# A nanobody against the flagellar rod protein FlgB

The target is FlgB, a flagellar basal body rod protein from Candidatus Melainabacteria.

Target sequence: MDILNKRSMEIASLAMDGLAIRHKAISSNIANSESPDYRRVTVDFEGQLRRIIDTDNRHEQNMLENMDKEDATPYKAGKNDLNYRDFKPEIAMSEGASGVNNVNIETEMADLAKTGIMYDALATLQQKAFQGMKEVIERGGRG

Starting nanobody: QVQLVESGGGLVQPGRSLRLSCAASGYTFSIRSMAWYRQAPGKQRELVASIYILGTTLYADSVKGRFTISRDNGKNTVYLQMNSLKPEDTAVYYCNVQYSDYWGQGTQVTVSS

Folding the sequences together gives this model.
Amino acid sequence: MDILNKRSMEIASLAMDGLAIRHKAISSNIANSESPDYRRVTVDFEGQLRRIIDTDNRHEQNMLENMDKEDATPYKAGKNDLNYRDFKPEIAMSEGASGVNNVNIETEMADLAKTGIMYDALATLQQKAFQGMKEVIERGGRG
Amino acid sequence: QVQLVESGGGLVQPGRSLRLSCAASGYTFSIRSMAWYRQAPGKQRELVASIYILGTTLYADSVKGRFTISRDNGKNTVYLQMNSLKPEDTAVYYCNVQYSDYWGQGTQVTVSS
């Protein structure tokens, strides 16, 4: 498995965690759509994934720029750097007056379907990537 | 300050079963996908099984059909049921919040006659 395939699997895994949390949040919003004191909950993680990818790209660029140099410049962490291990989906209550339920059931149901479709697609890709490694090993191991 | 504590390891004969547990504490955000890794002497640490929040599981080829990963969100615990154990399963088993720096201390599993 090359580094690019490993990176894709790691990003997909983090996205699945974020989508799962979002799916649960949307389900809670739907379940509480008629509760007068309930505040709509959102989950944001895509910005973190972008930062992780950008951080990883800056590390790679630094390595490439210093490959042929005797006095290479060490990588210096930026303030927007985010590593894979620091990924944490952000959960927030939506804005609005205290005690006002702001759930739109039709919007929540559409978002639930979208979130579920994206999760299922990623889960299928992760399982197929892992199965692809299994098929090669089993064929090589028969001999 | 996340703490992961593995338990359930030991010495067993081939063909027997063990159940590993990993209790998580100090987790300040939502439960993430969890994984079991193992490291045999002289080898790199390898992924054994993963379980995602919505129930998706992945297994290494060497354990598929014999090991089962599960989670109990009410107890903040993940399990690894290991059936039909083989000598090549001998390793230190580690619990991990997947793709994080949060690891348990490890629990030794030894499969020997």
């Amino acid at each position: 498995m090359d580094i690019l395939n490993k990176r894709s699997m790691e990003i997909a895994s983090l996205a699945m965690d974020g989508l799962a949390i979002r799916h649960k949040a949307i389900s809670s919003n739907i379940a509480n759509s008629e509760s007068p004191d309930y505040r709509r909950v959102t989950v944001d993680f895509e910005g973190q994934l972008r930062r992780i990818i950008d951080t990883d790209n800056r590390h790679e660029q630094n390595m490439l720029e210093n490959m042929d140099k005797e006095d290479a410049t060490p990588y210096k962490a930026g303030k927007n750097d985010l590593n894979y291990r620091d990924f944490k989906p952000e959960i927030a209550m939506s804005e609005g007056a205290s005690g006002v339920n702001n759930v739109n059931i039709e919007t929540e149901m559409a978002d639930l379907a979208k979130t579920g479709i994206m999760y299922d697609a990623l889960a299928t890709l992760q399982q197929k990537a892992f199965q692809g490694m299994k098929e090669v090993i089993e064929r090589g191991g028969r001999g | 300050q996340v703490q992961l504590v593995e338990s359930g390891g030991g010495l067993v004969q081939p063909g027997r079963s063990l159940r590993l547990s990993c209790a998580a504490s100090g987790y300040t955000f939502s439960i993430r996908s969890m994984a079991w890794y193992r490291q045999a002497p002289g080898k790199q640490r390898e992924l054994v099984a993963s379980i995602y929040i919505l129930g998706t599981t992945l297994y290494a080829d060497s354990v598929k059909g014999r090991f089962t990963i599960s989670r109990d969100n009410g107890k903040n615990t993940v399990y690894l049921q290991m059936n039909s154990l083989k000598p090549e399963d001998t390793a230190v088993y580690y619990c991990n919040v997947q793709y994080s720096d949060y690891w348990g201390q490890g629990t030794q599993v030894t499969v020997s006659s």

The site is mostly helical, covering target residues from Glu10 to Lys24 and from Tyr119 to Gln131, along with the stretch from Tyr84 to Pro89. Numbering is sequential along each chain and follows no antibody scheme. All structures and binding effects here are model predictions, and none is an experimental finding. Each mutant is built on, and compared with, the working design, meaning the best so far.

## The edge of CDR1

The first mutant is Thr28→Ile + Ser30→Asn. Binder Thr28 has no lasting contact with the target, and Ser30 only grazes target Ile21. Benchmarked against the starting design, the mutant ranks higher for predicted binding and becomes the working design. Neither new residue holds a contact, although binder Tyr27 now rests against target Lys88. The effect may be indirect, through loop shape.

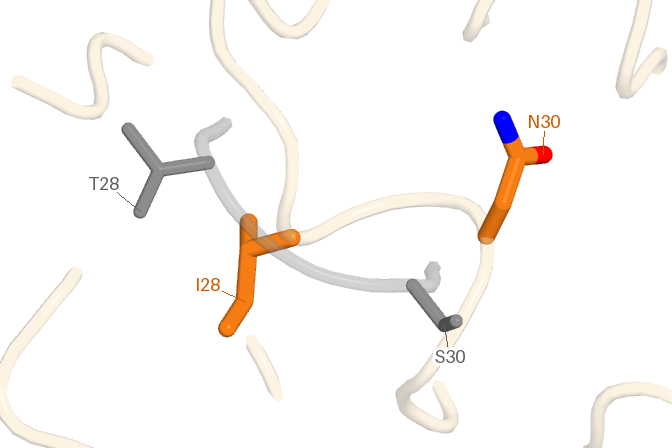
Thr28→Ile + Ser30→Asn, with old side chains gray and new ones orange; target residues, blue in close-ups, are too distant to appear here. In every panel, a dashed line is a polar contact in that particular model; some don't hold up in repeat predictions, and the text doesn't count them.

## CDR2 and CDR3 along the helices

In Tyr52→Phe + Leu58→Ile, the original tyrosine hydrogen-bonds to target Ser13 and lies against Ser13 and Met16, while the leucine touches target Gln127. The predicted binding call is a loss. Phe52 keeps the packing but lacks the hydroxyl for the hydrogen bond, and Ile58 shifts to target Phe130. Binder Arg32 gains a bond to the backbone of target Tyr84. The missing hydroxyl is a plausible cost, though either mutation could contribute.

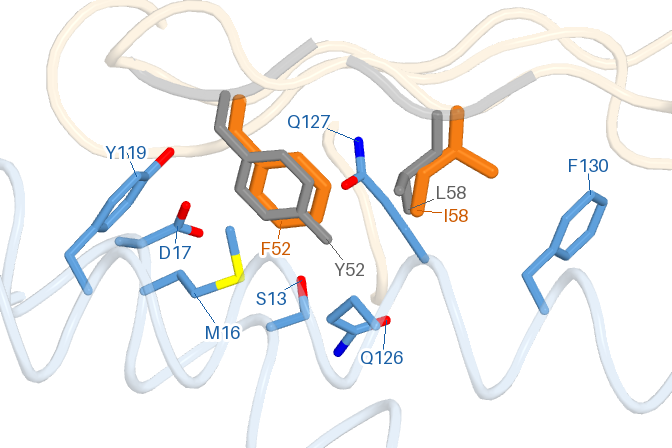
Tyr52→Phe + Leu58→Ile, with target Ser13, Met16, Gln127 and Phe130.

Ile53→Tyr + Tyr59→Glu replaces an isoleucine seated on target Ala20 and Ile21, and a tyrosine that brushes target Phe130. One would expect this mutant to bind more weakly than the working design. Tyr53 leaves the nonpolar patch to touch and hydrogen-bond with target Lys24, while Glu59 stays marginal. An exposed hydrogen bond is probably poor compensation for snug hydrophobic contact.

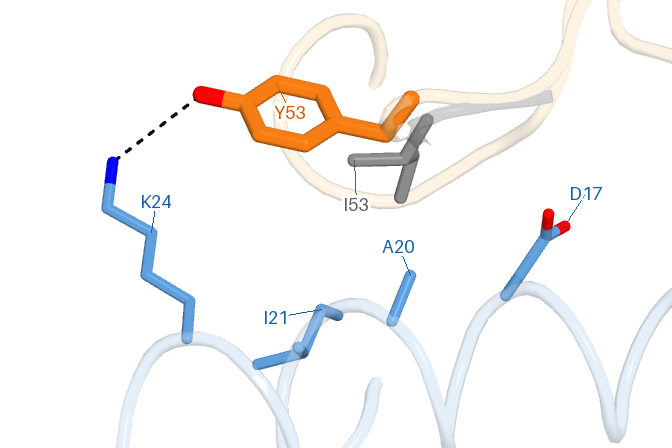
Ile53→Tyr, with target Ala20, Ile21 and Lys24.

Tyr99→Arg + Asp101→Glu alters CDR3, where Tyr99 contacts target Glu10 and Ser13 and Asp101 forms a salt bridge with target Arg85. The change decreases predicted affinity. Arg99 touches only Glu10, forming no salt bridge despite the opposite charges, and Glu101 stays against Arg85 but loses its bridge. Complementary charge seems insufficient without suitable geometry.

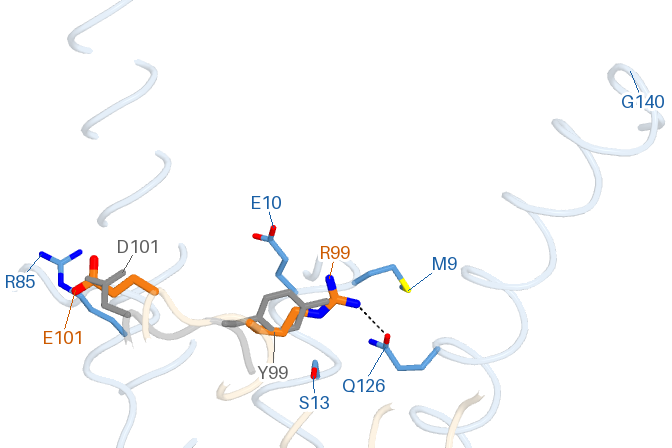
Tyr99→Arg + Asp101→Glu, with target Glu10, Ser13 and Arg85.

## Around target Asp17 and the flanking contacts

Arg32→Pro + Ser33→Tyr changes both binder residues that bond with target Asp17. Arg32 forms a salt bridge there and also contacts target Phe87, hydrogen-bonding to its backbone; Ser33 bonds to Asp17 through backbone and side chain. The pair makes for a far worse predicted binder. The model cannot place the mutant reliably, so its contacts are unknown. Proline removes the charge and tyrosine is much bulkier than serine, which likely dismantles this polar cluster.

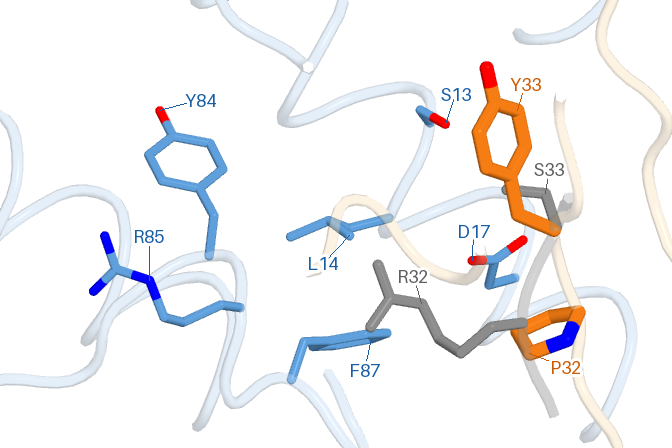
Arg32→Pro + Ser33→Tyr laid onto the earlier pose, with target Asp17, Tyr84 and Phe87.

Leu58→Gln + Tyr59→Glu revisits the leucine on target Gln127 and the tyrosine skimming target Phe130. Against the working design, it ranks lower for computed binding. Gln58 only brushes target Gln126, Gln127 and Phe130, and Glu59 has no persistent contact. Polar replacements appear to loosen this flank.

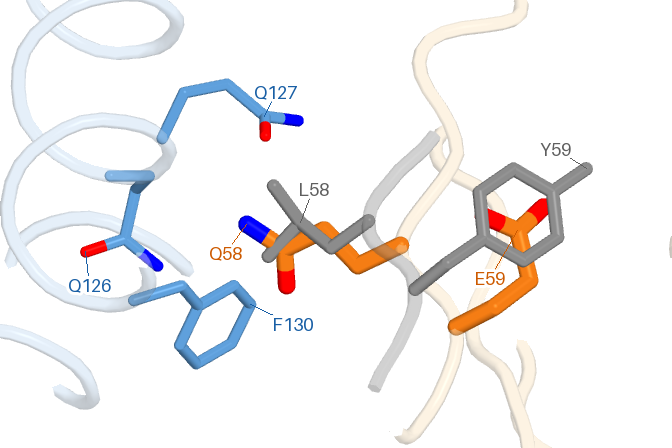
Leu58→Gln + Tyr59→Glu, with target Gln126, Gln127 and Phe130.

Tyr52→Lys + Leu58→Ile again replaces the ring on target Ser13 and Met16 and the leucine on target Gln127. The predicted call is a large loss, and no dependable pose emerges. The earlier Phe52 mutant also carries Ile58 and suffers less, so the extra damage points to lysine. A flexible, charged chain is probably a poor substitute for a ring beside methionine.

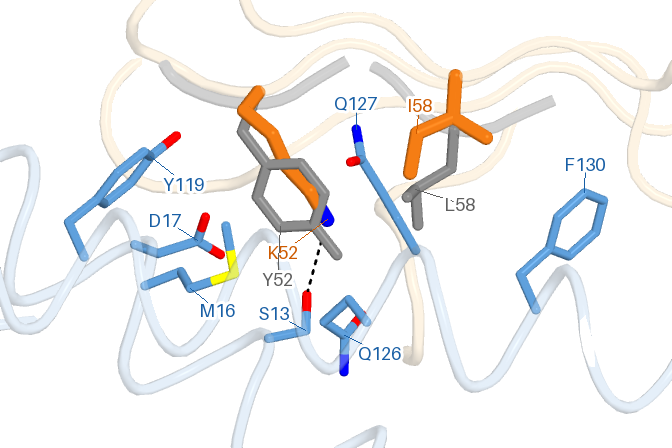
Tyr52→Lys + Leu58→Ile, with target Ser13, Met16 and Gln127.

In Ile31→Leu + Ser100→Val, the isoleucine sits against target Ile21 and Lys88, and the serine against target Arg85. One would expect weaker binding from this mutant. Both new residues keep those partners, and binder Arg32 gains the bond to the target Tyr84 backbone, but binder Asp101 loses its packing against Arg85. Branched valine may disturb its neighbor, although the mutations cannot be separated.

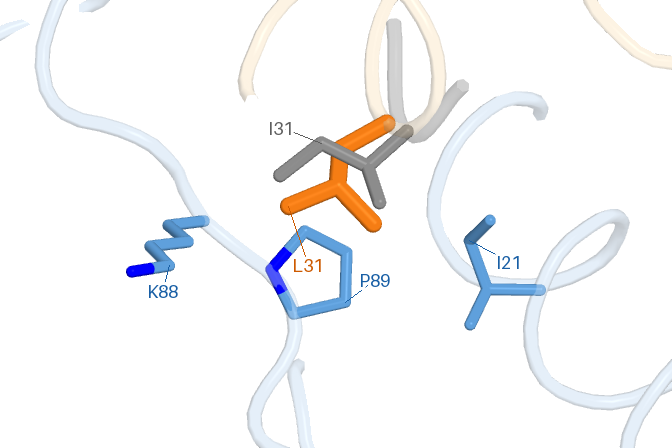
Ile31→Leu, with target Ile21, Lys88 and Pro89.

Ser33→Tyr + Tyr52→Val changes the serine bonded to target Asp17 and the tyrosine on target Ser13 and Met16. Predicted affinity falls steeply, and the binding mode is unresolved. Tyrosine may crowd the space beside Asp17, while valine is likely too short to cover the old ring's footprint.

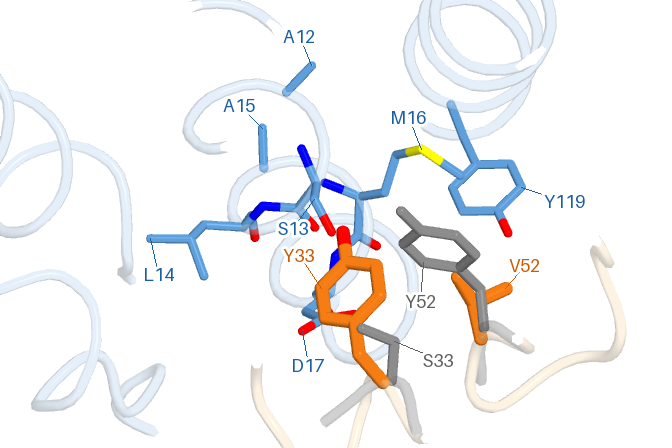
Ser33→Tyr + Tyr52→Val laid onto the earlier pose, with target Ser13, Met16 and Asp17.

Arg32→Ile + Ser100→Thr replaces the arginine linking target Asp17 and Phe87, and the serine beside target Arg85. This makes for a much worse binder in the model, with no trustworthy placement. Isoleucine can supply neither the salt bridge nor the side-chain hydrogen bond. That is the likelier cause, though threonine may add to it.

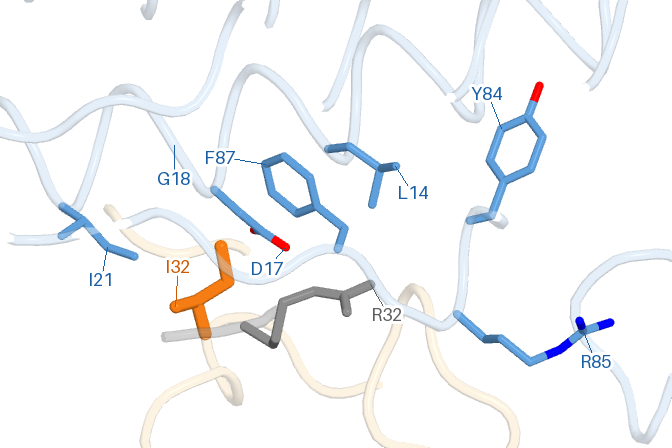
Arg32→Ile laid onto the earlier pose, with target Asp17, Tyr84 and Phe87.

## CDR2 over target Met16 and Ala20

Tyr52→Met + Thr56→Ala changes two binder residues that touch target Met16; Tyr52 also hydrogen-bonds to target Ser13, and Thr56 to target Tyr119. The mutant ranks far below the working design for predicted binding, and its pose is uncertain. Both hydroxyls are gone, and a flexible methionine with a small alanine probably covers Met16 poorly.

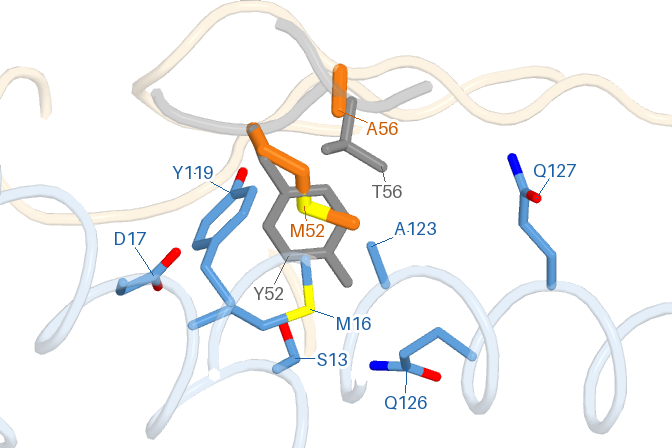
Tyr52→Met + Thr56→Ala, with target Ser13, Met16 and Tyr119.

Tyr52→Ser + Ile53→Gly acts on the neighbors that span target Ser13, Met16, Ala20 and Ile21. The computed call is a heavy loss, with no convincing docked structure. Serine has a hydroxyl but lacks tyrosine's reach, and glycine has no side chain, so much of the surface facing this helix presumably disappears.

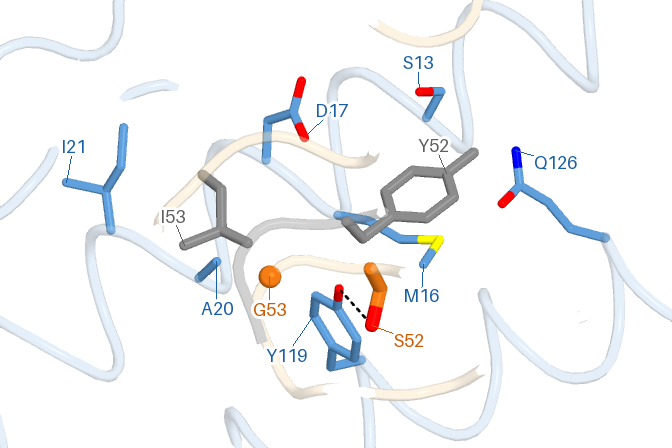
Tyr52→Ser + Ile53→Gly, with target Ser13, Met16, Ala20 and Ile21.

## CDR3 near target Glu10, with CDR1 at Lys88

Tyr27→Trp + Tyr99→Val replaces one tyrosine on target Lys88 and another on target Glu10 and Ser13. One would expect this mutant to bind more tightly, and it becomes the working design. Trp27 stays on Lys88. Val99 keeps Glu10 and exchanges Ser13 for target Leu14 and Tyr84, while binder Arg32 adds the bond to the Tyr84 backbone. Compact valine may nestle where tyrosine and arginine do not, and tryptophan offers lysine a broader ring, but neither can be credited alone.

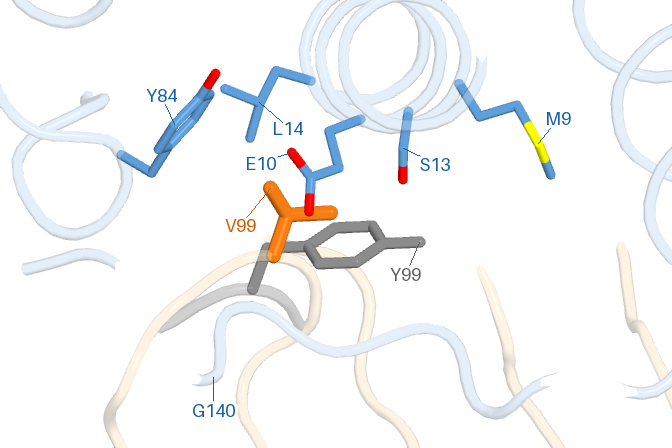
Tyr99→Val, with target Glu10, Leu14 and Tyr84.

Gln98→Thr + Val99→Phe changes the glutamine that hydrogen-bonds to target Ser13 and the valine now on target Glu10, Leu14 and Tyr84. The change lowers predicted affinity. The shorter Thr98 only grazes Ser13. Phe99 meets target Met9, Glu10, Ser13 and Arg139 but leaves Leu14 and Tyr84, and binder Ser100 slips off target Arg85. This fits a preference for a small residue at 99, although the lost hydrogen bond may matter as much.

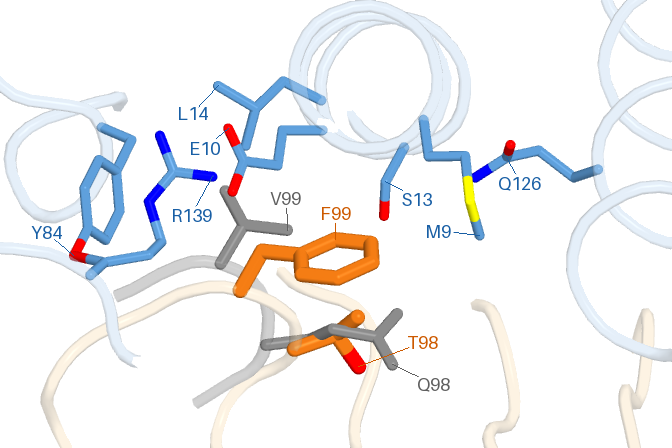
Gln98→Thr + Val99→Phe, with target Glu10, Ser13, Leu14 and Tyr84.

## Contacts with target Ser13, Arg85 and Tyr119

Tyr52→Gln + Asp101→Glu replaces the ring on target Ser13 and Met16 and the aspartate paired with target Arg85. It makes for a far worse predicted binder. Glu101 preserves the salt bridge this time, but Gln52 keeps only Met16. Binder Gln98 also loses its bond to Ser13, and binder Ile31 and Arg32 lose their packing on target Pro89 and Phe87, respectively. The spread of losses suggests that Tyr52 helps seat the whole nanobody.

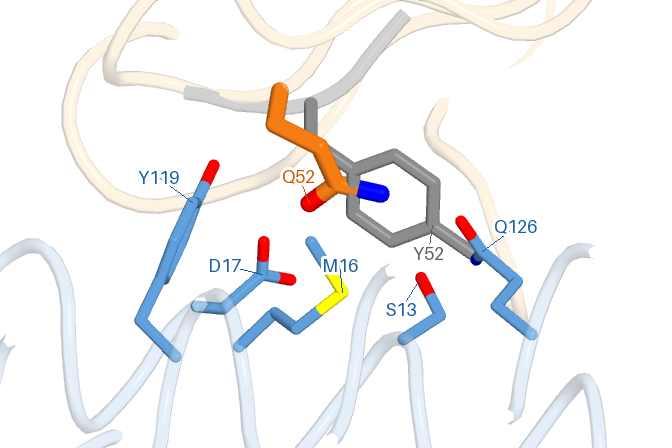
Tyr52→Gln, with target Ser13 and Met16.

In Leu54→Asn + Tyr59→Trp, the leucine lies against target Ala20 and Tyr119, and the tyrosine is in slight contact with target Phe130. The mutant ranks about equally for predicted binding, so the working design stays. Asn54 keeps both partners and adds a hydrogen bond to Tyr119, and Trp59 makes a backbone hydrogen bond with target Gln127. However, binder Thr56 leaves target Met16 and binder Ile31 leaves target Pro89, so gains and losses may cancel.

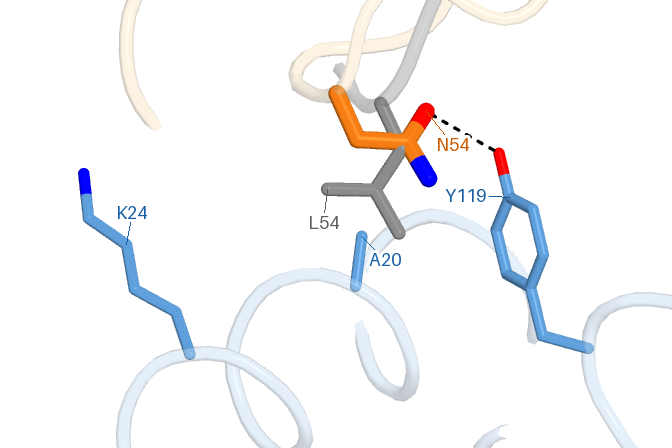
Leu54→Asn, with target Ala20 and Tyr119.

Leu54→Ile + Ser100→Gly changes the same leucine on target Ala20 and Tyr119, and the serine on target Arg85. The predicted binding call is a large loss. Ile54 retains both partners, but binder Thr56 loses target Met16. Gly100 scarcely reaches Arg85, though binder Tyr102 gains a bond to that residue's backbone. Glycine may make CDR3 too flexible, but these modest contact changes do not explain the size of the drop.

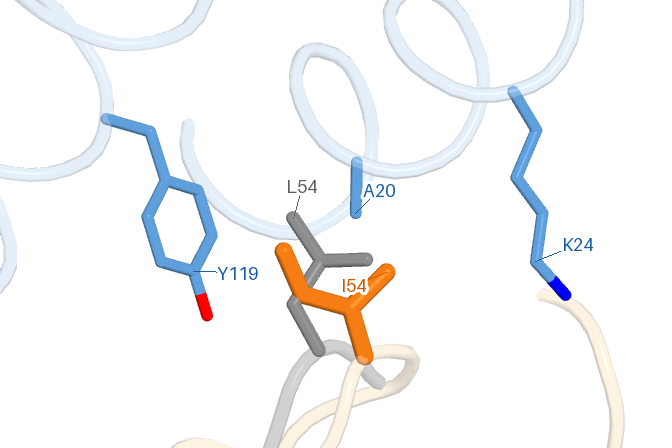
Leu54→Ile, with target Ala20 and Tyr119.

## What the FlgB site favors

The best design overall carries Tyr27→Trp + Thr28→Ile + Ser30→Asn + Tyr99→Val. It is predicted to bind far better than the starting nanobody, with a confidently modelled interface.

Final sequence: QVQLVESGGGLVQPGRSLRLSCAASGWIFNIRSMAWYRQAPGKQRELVASIYILGTTLYADSVKGRFTISRDNGKNTVYLQMNSLKPEDTAVYYCNVQVSDYWGQGTQVTVSS

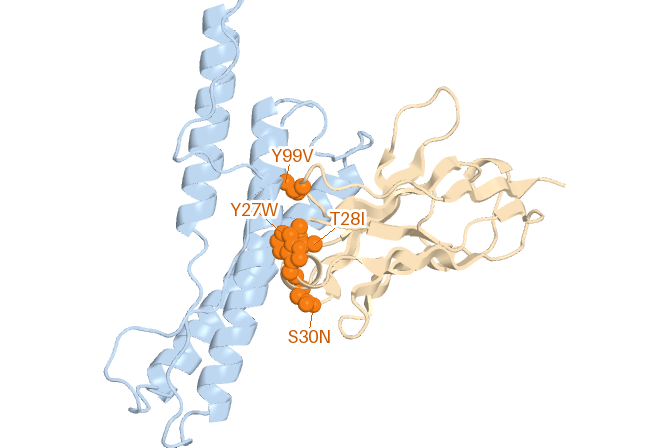
The final complex, with the target pale blue, the binder pale orange and the side chains that differ from the start as orange spheres.

The predictions favor keeping the core that grips the target helix from Ser13 to Ile21. Target Asp17 is best served by a long, positive Arg32 and a small, hydrogen-bonding Ser33. Binder position 52 needs an aromatic ring with a hydroxyl for target Ser13 and Met16: every mutant lacking that tyrosine fares worse, with the phenylalanine mutant losing least. Nonpolar Ile53 suits target Ala20 and Ile21, while Gln98 and Thr56 supply hydrogen bonds to target Ser13 and Tyr119.

Around this core, the models favor compact Val99 against target Leu14 and Tyr84, Ser100 and Asp101 at target Arg85, Ile31 and aromatic Trp27 at target Lys88, and Leu58 at target Gln127. Ile28 and Asn30 are worth keeping despite having no direct contact. Because the mutations come in pairs, each single-position preference is an inference.

The predictions argue against removing the charge at 32, adding bulk at 33, 53 or 99, and putting glycine at 53 or 100. They also give little reason to trade existing packing for a new hydrogen bond at the rim.